The site on carboxymuconolactone decarboxylase poses a problem of mixed chemistry. Nonpolar side chains from its helices and loops lie among hydroxyls, amides and charges of both signs, so a binder has to cover greasy surface without stranding polar groups away from water. The starting design is a helical minibinder of 71 residues. All structures here, and the direction of every shift in binding, come from computation and have not been checked by experiment.

Target sequence: MSDQFEVLKRENVSTKNQQVFDQIKSLLGAVPNLYSTLAYSENALEAYFRLETSPNSLSAREVAIVNLVVSEINNCMYSLSVFTMIAKQSGFTEEQTIEIRSGCASFDTQLDALIKLTRELSRKKNIETQQLLDAFYMAGYTKENLMDIIILIGDRTISNLLHTVTRVPIEFPLAKTID

Starting binder: EKYQKDFEEFERYLKELASDSGLSADEVLEKAKEYINKLKKRLGEDDPEFRLFLFQLFKQAYAEIQRLKNQ

In silico complex, binder last:
Amino acid sequence: MSDQFEVLKRENVSTKNQQVFDQIKSLLGAVPNLYSTLAYSENALEAYFRLETSPNSLSAREVAIVNLVVSEINNCMYSLSVFTMIAKQSGFTEEQTIEIRSGCASFDTQLDALIKLTRELSRKKNIETQQLLDAFYMAGYTKENLMDIIILIGDRTISNLLHTVTRVPIEFPLAKTID
Amino acid sequence: EKYQKDFEEFERYLKELASDSGLSADEVLEKAKEYINKLKKRLGEDDPEFRLFLFQLFKQAYAEIQRLKNQ
């Protein structure tokens, strides 16, 4: 006997959730498995969808980096699989995505500062936070960028935790495991 | 990368739409959706990578619309 979370179908969720399903389907053509499980709640899917579609001062490449770093810290294969593909679509090589997941970017000093700060914030150890924050600003980032990184860390942590709990099937090619 | 050029081209187009003072937020969204639909028909793929590519484009368009409405 086990607790199972099903990939919920449109016809089996509330009217409010059906409207959000329709919005997601209109945008993507389908509702991702993980998103559907939020519809067990009357309010969670709509709230998370607004968070996911909020404006961001970071570039697509920088967003992909943050998502990979957080998902590696949280050990979430679902999100690692999704965001490895998105990072490659944004111009990163497979090897660069592996380097980012390992905590650095030898190919770009500005992105390296972003990765290291994101890792520090995500681990919440507060060992080098001020040093890494200073390096982040020296790399050209702003307080606006920082606030958006914090929001994005929270966003990704929600989805990472969601998959840890629901374990819905991963409908995307799996990310490479790092030995 | 397979979709890198298409992604960069859409970003450029979206910025042009967003900077056009003659377009409302709803009009920008409609034009962005139209562009994305043309990509769907032209590329014609039905696999997880293509769906994530479309999702990324839609998320950017939706975020830009929200940015315009807050101005």

In the starting model, the binder's third helix supplies most of the contacts, with help from the beginning of its first helix. Each candidate is made from the baseline, the best design so far, and compared with it.

## Candidate 1: E49→N

With E49→N, predicted binding is weaker. Binder E49, early in helix 3, rests against target M85 and makes a backbone hydrogen bond to target Q89. Asparagine is shorter and uncharged, and may cover the methionine less well, but the variant cannot be placed reliably on the target. E49 stays.

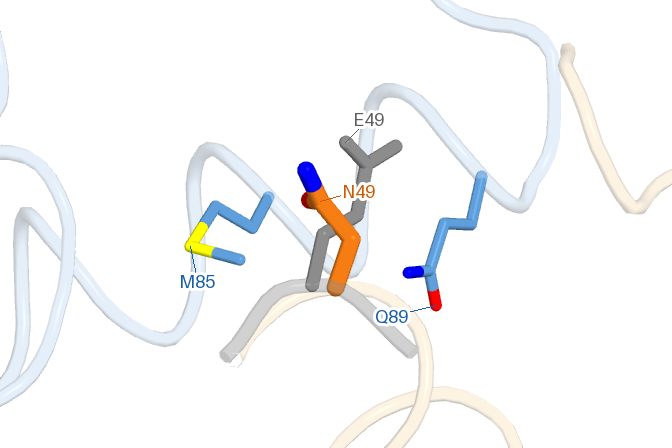
E49→N near target M85 and Q89, with the old side chain in gray, the new one in orange and target residues in blue. Throughout, dashed lines are the polar contacts of just the one model drawn; the description keeps to bonds found in a majority of the models.

## Candidate 2: L54→W

L54→W is computed to be unfavorable. Binder L54, in helix 3, has no persistent contact with the target, yet tryptophan here leaves the binding arrangement uncertain. Interface contacts do not explain this, although the large ring might disturb the binder's own packing. The baseline keeps leucine.

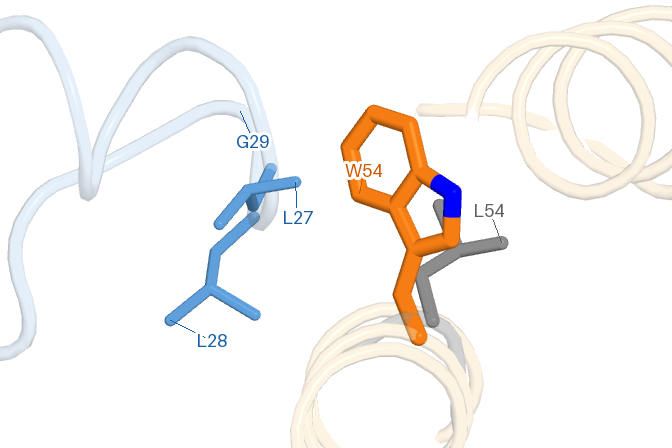
L54→W with target L27, L28 and G29.

## Candidate 3: E49→I

The modelled interface deteriorates with E49→I. Isoleucine might seem a natural partner for target M85, but no dependable complex emerges to replace the glutamate's contacts with target M85 and Q89. Added hydrophobicity is apparently not enough, and the change is dropped.

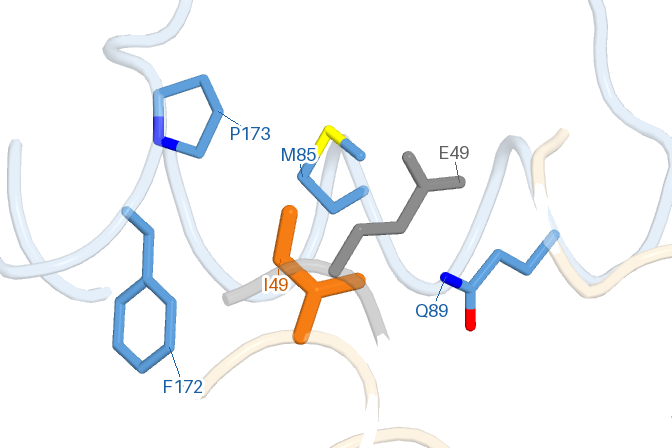
E49→I with target M85, Q89, F172 and P173.

## Candidate 4: E49→K

E49→K gives weaker predicted binding, and the starting design remains the baseline. Lysine offers a long chain that could lie along target M85, but it reverses the charge, and its placement is unresolved. All three replacements remove the carboxylate, which suggests that glutamate's charge or shape matters, even though it shows no salt bridge to the target.

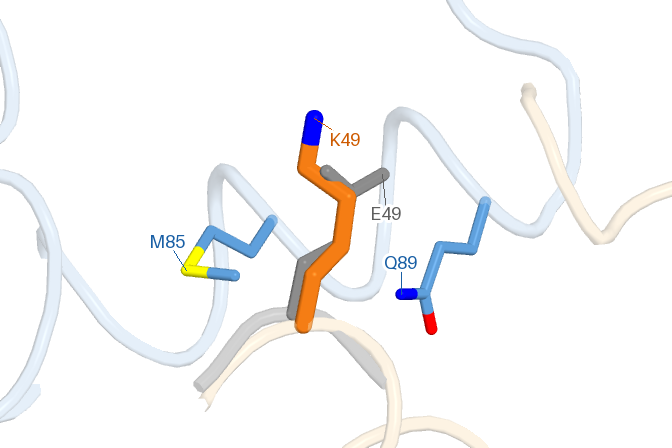
E49→K beside target M85 and Q89.

## Candidate 5: F7→Y

Predicted binding is essentially unchanged by F7→Y. Either ring, projecting from binder helix 1, lies against target A60. The added hydroxyl finds no new partner and seems merely tolerated, so F7 is retained.

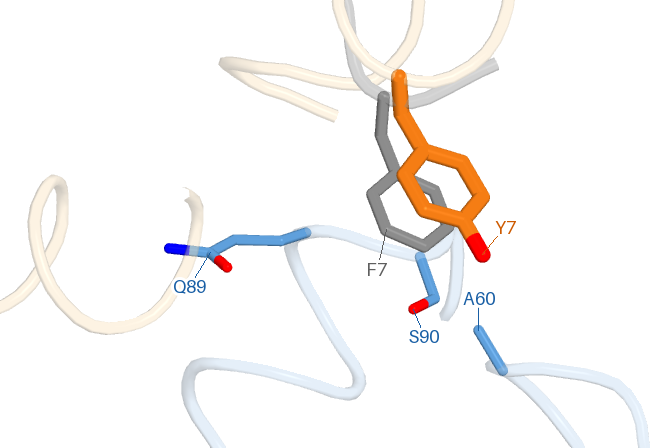
F7→Y with target A60, Q89 and S90.

## Candidate 6: A63→I

With A63→I, the modelled interface improves. The alanine in binder helix 3 only grazes target T53, S54 and P55, whereas isoleucine settles against T53 and P55. The larger side chain probably fills spare room beside the threonine methyl and the proline ring, both suitable nonpolar partners. I63 joins the baseline.

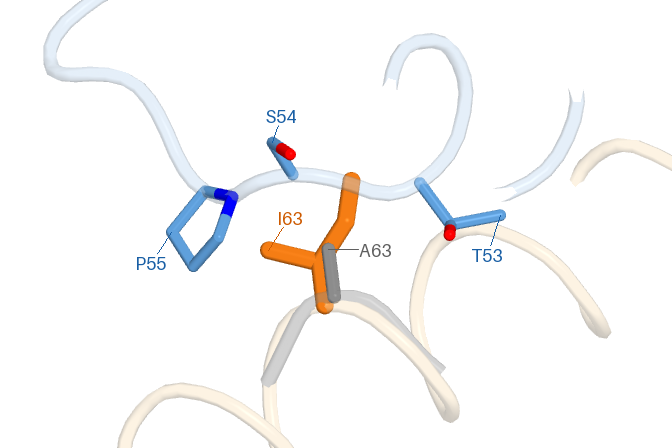
A63→I beside target T53, S54 and P55.

## Candidate 7: Q66→R

Q66→R is computed to be unfavorable. Late in binder helix 3, glutamine touches target P55. Arginine keeps that contact, leans on target R50, and forms hydrogen bonds to the R50 backbone and to target T53 and S54. Elsewhere, binder K33 meets target L27, and binder Y62 gains a hydrogen bond to target Q23.

The new arginine also brings its positive charge close to that of target R50. Repulsion, or the cost of stripping water from these groups, may outweigh the added contacts in this setting. The baseline keeps Q66.

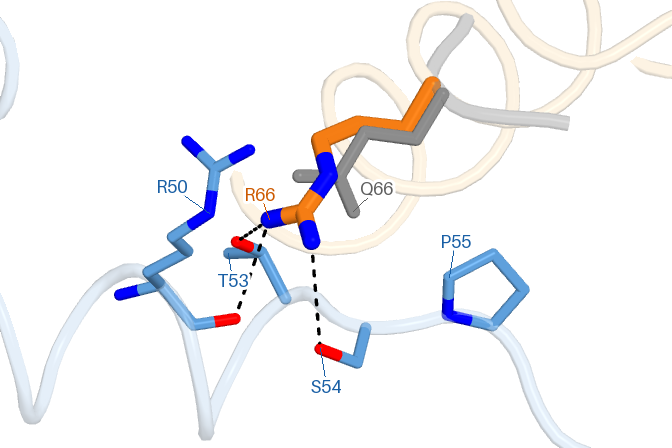
Q66→R with target R50, T53, S54 and P55.

## Candidate 8: F58→L + K59→H

Predicted binding is much weaker with F58→L + K59→H. In the baseline's third helix, F58 lies on target L27, while K59 forms a salt bridge with target E52 and a hydrogen bond to its backbone. The variant has no trustworthy bound arrangement. Histidine is shorter than lysine and mostly neutral, so loss of the salt bridge is a plausible cause, but removal of the phenyl ring could also contribute. Neither change is kept.

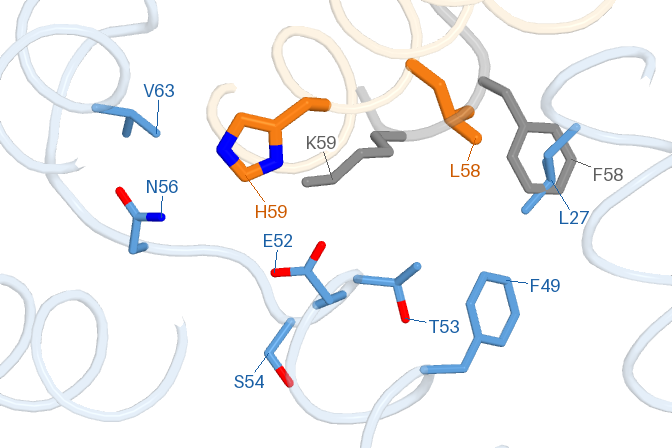
F58→L + K59→H with nearby target residues, including L27, F49, E52 and T53.

## Candidate 9: Q4→P

Q4→P makes predicted binding much stronger. Both residues sit against target G91, and binder F7 now also reaches target S90. Proline restricts the backbone and is often accommodated in a helix's first turn, so it may help position the start of binder helix 1 in this background. The modest difference in contacts does not fully explain so large a gain. P4 is carried forward.

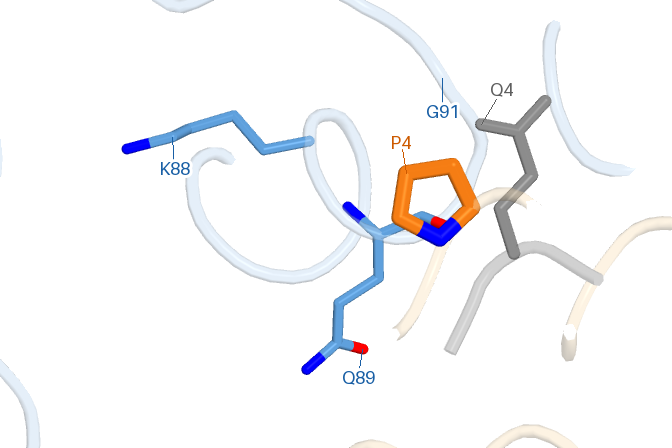
Q4→P near target K88, Q89 and G91.

## Candidate 10: F53→M

The modelled interface deteriorates sharply with F53→M. In the current baseline, F53 in helix 3 contacts target Q89; with methionine, the binder's position becomes uncertain. A flat, rigid ring may support that contact, or the binder's fold, in a way that a flexible chain cannot. Phenylalanine stays.

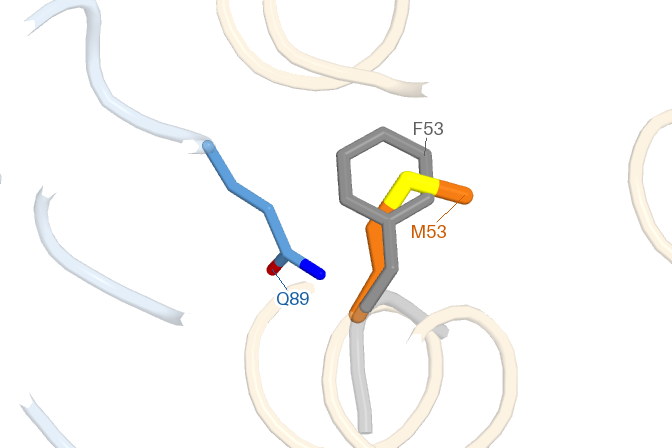
F53→M beside target Q89.

## Candidate 11: F58→R + Q66→R

F58→R + Q66→R is computed to be favorable, and both changes enter the baseline. Binder F58 touches target L28 at this stage, and R58 extends that contact to target G29. Binder Q66 touches only target P55, whereas R66 lies along target T53 and P55, with hydrogen bonds to the T53 side chain and the backbones of target R50 and T53.

The like charge of target R50 is still close. Since Q66→R alone is unfavorable on an earlier baseline, the gain could come from R58, from the pairing, or from a different seating of R66 with P4 present. No candidate separates these possibilities.

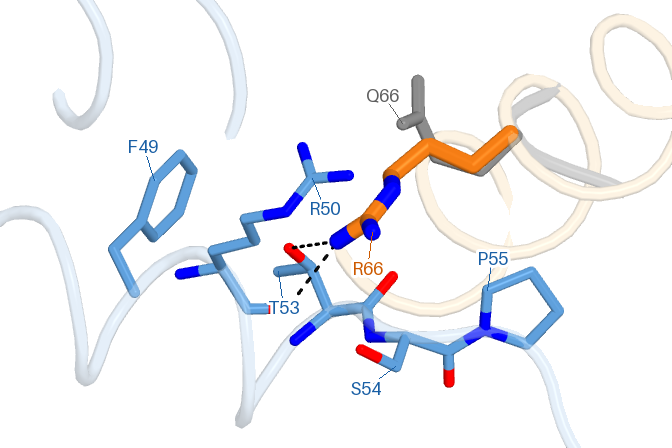
Q66→R with target F49, R50, T53, S54 and P55.

## Candidate 12: N70→Q

N70→Q is computed to be about neutral. At the end of binder helix 3, either amide only brushes target P55. An extra methylene seems to add little at this rim of the interface, and N70 remains.

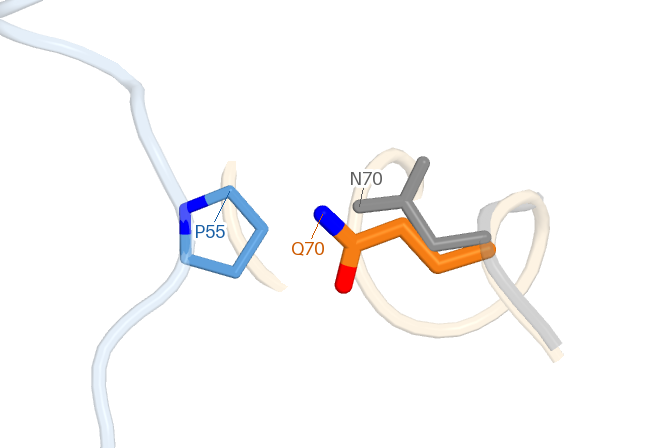
N70→Q near target P55.

## Candidate 13: P4→Q + D26→E

With P4→Q + D26→E, predicted binding holds roughly level. Binder position 4 still meets target G91, and position 26, in helix 2, has no lasting target contact with either acid. Binder E1 gains a contact with target K88, while binder E49 loses its backbone hydrogen bond to target Q89.

Undoing the proline therefore does not undo its earlier large gain. It may matter less once R58 and R66 are present, or E26 may compensate. The baseline keeps P4 and D26.

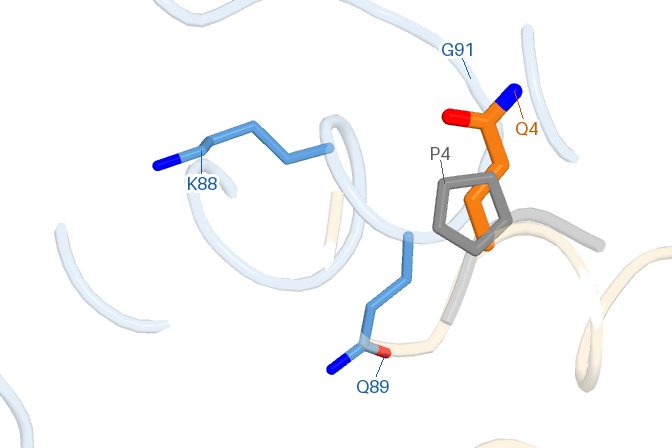
P4→Q with target K88, Q89 and G91.

## Candidate 14: Y62→I

Predicted binding is weaker after Y62→I. The tyrosine in binder helix 3 spans target L27, F49 and T53, and isoleucine no longer reaches F49. Binder I63 also loses target P55, and binder R66 loses its hydrogen bond to the target R50 backbone. The ring's reach appears to help seat this whole stretch of helix, and Y62 is retained.

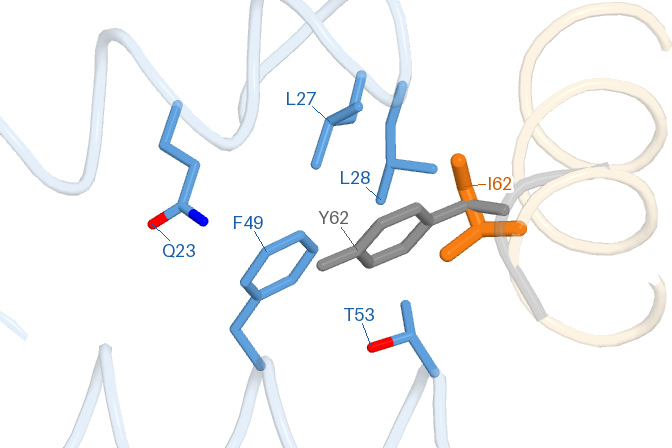
Y62→I among target Q23, L27, L28, F49 and T53.

## Candidate 15: L52→Y

L52→Y is computed to be strongly unfavorable. Leucine in binder helix 3 nestles among target V82, M85, I86 and F172. Tyrosine meets target Y78 instead, and the binder shifts. Binder F53 picks up target M85 and I86, and binder F55 picks up target Y35, but binder P4, F7 and E49 lose target G91, S90 and M85, respectively. The nonpolar pocket probably cannot accommodate a longer, hydroxyl-tipped ring. The change is discarded.

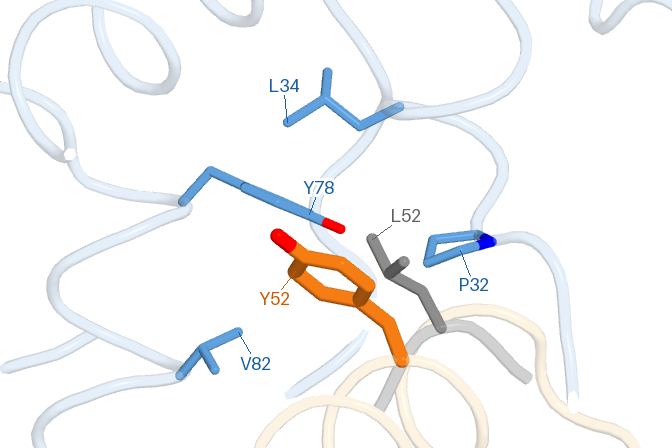
L52→Y, with the old binder laid onto the new pose, near target P32, L34, Y78 and V82.

## The resulting design

The best design is candidate 11, which carries Q4→P + F58→R + A63→I + Q66→R. Its predicted binding is much stronger than that of the start, and its interface is modelled with confidence.

Final binder: EKYPKDFEEFERYLKELASDSGLSADEVLEKAKEYINKLKKRLGEDDPEFRLFLFQLRKQAYIEIRRLKNQ

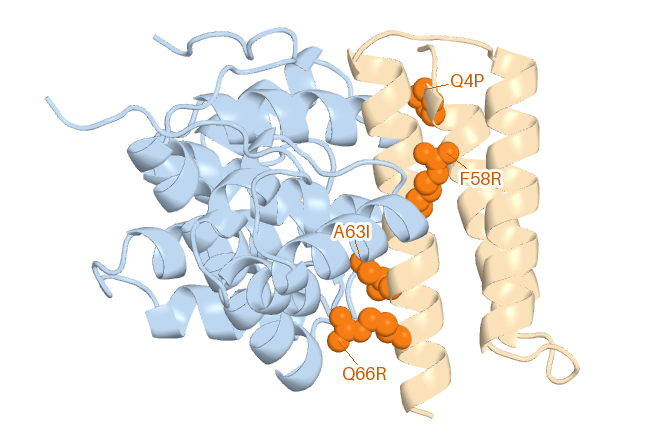
The whole final complex, with the target in pale blue, the binder in pale orange and side chains that differ from the start as orange spheres.

## What this target wants

The predictions favor a helix with closely fitted nonpolar side chains. On the binder, that means leucine at 52 for the pocket of target V82, M85, I86 and F172, and isoleucine at 63 against target T53 and P55. Aromatic rings are preferred at binder 53, beside target Q89, and at binder 62, across target L27, F49 and T53.

Around these, the favored binder keeps glutamate at 49 by target M85 and Q89, and lysine at 59 opposite target E52, though that lysine is only replaced alongside another change. Arginines at binder 58 and 66 are supported as a pair. In binder helix 1, proline at 4 is favored but may be dispensable in some backgrounds, and either phenylalanine or tyrosine serves at 7.

The predictions argue against tyrosine at binder 52, tryptophan at 54, methionine at 53, isoleucine at 62, leucine at 58 together with histidine at 59, and asparagine, isoleucine or lysine at 49. They also caution against judging a change by its added hydrogen bonds alone, particularly when it brings a positive charge near target R50.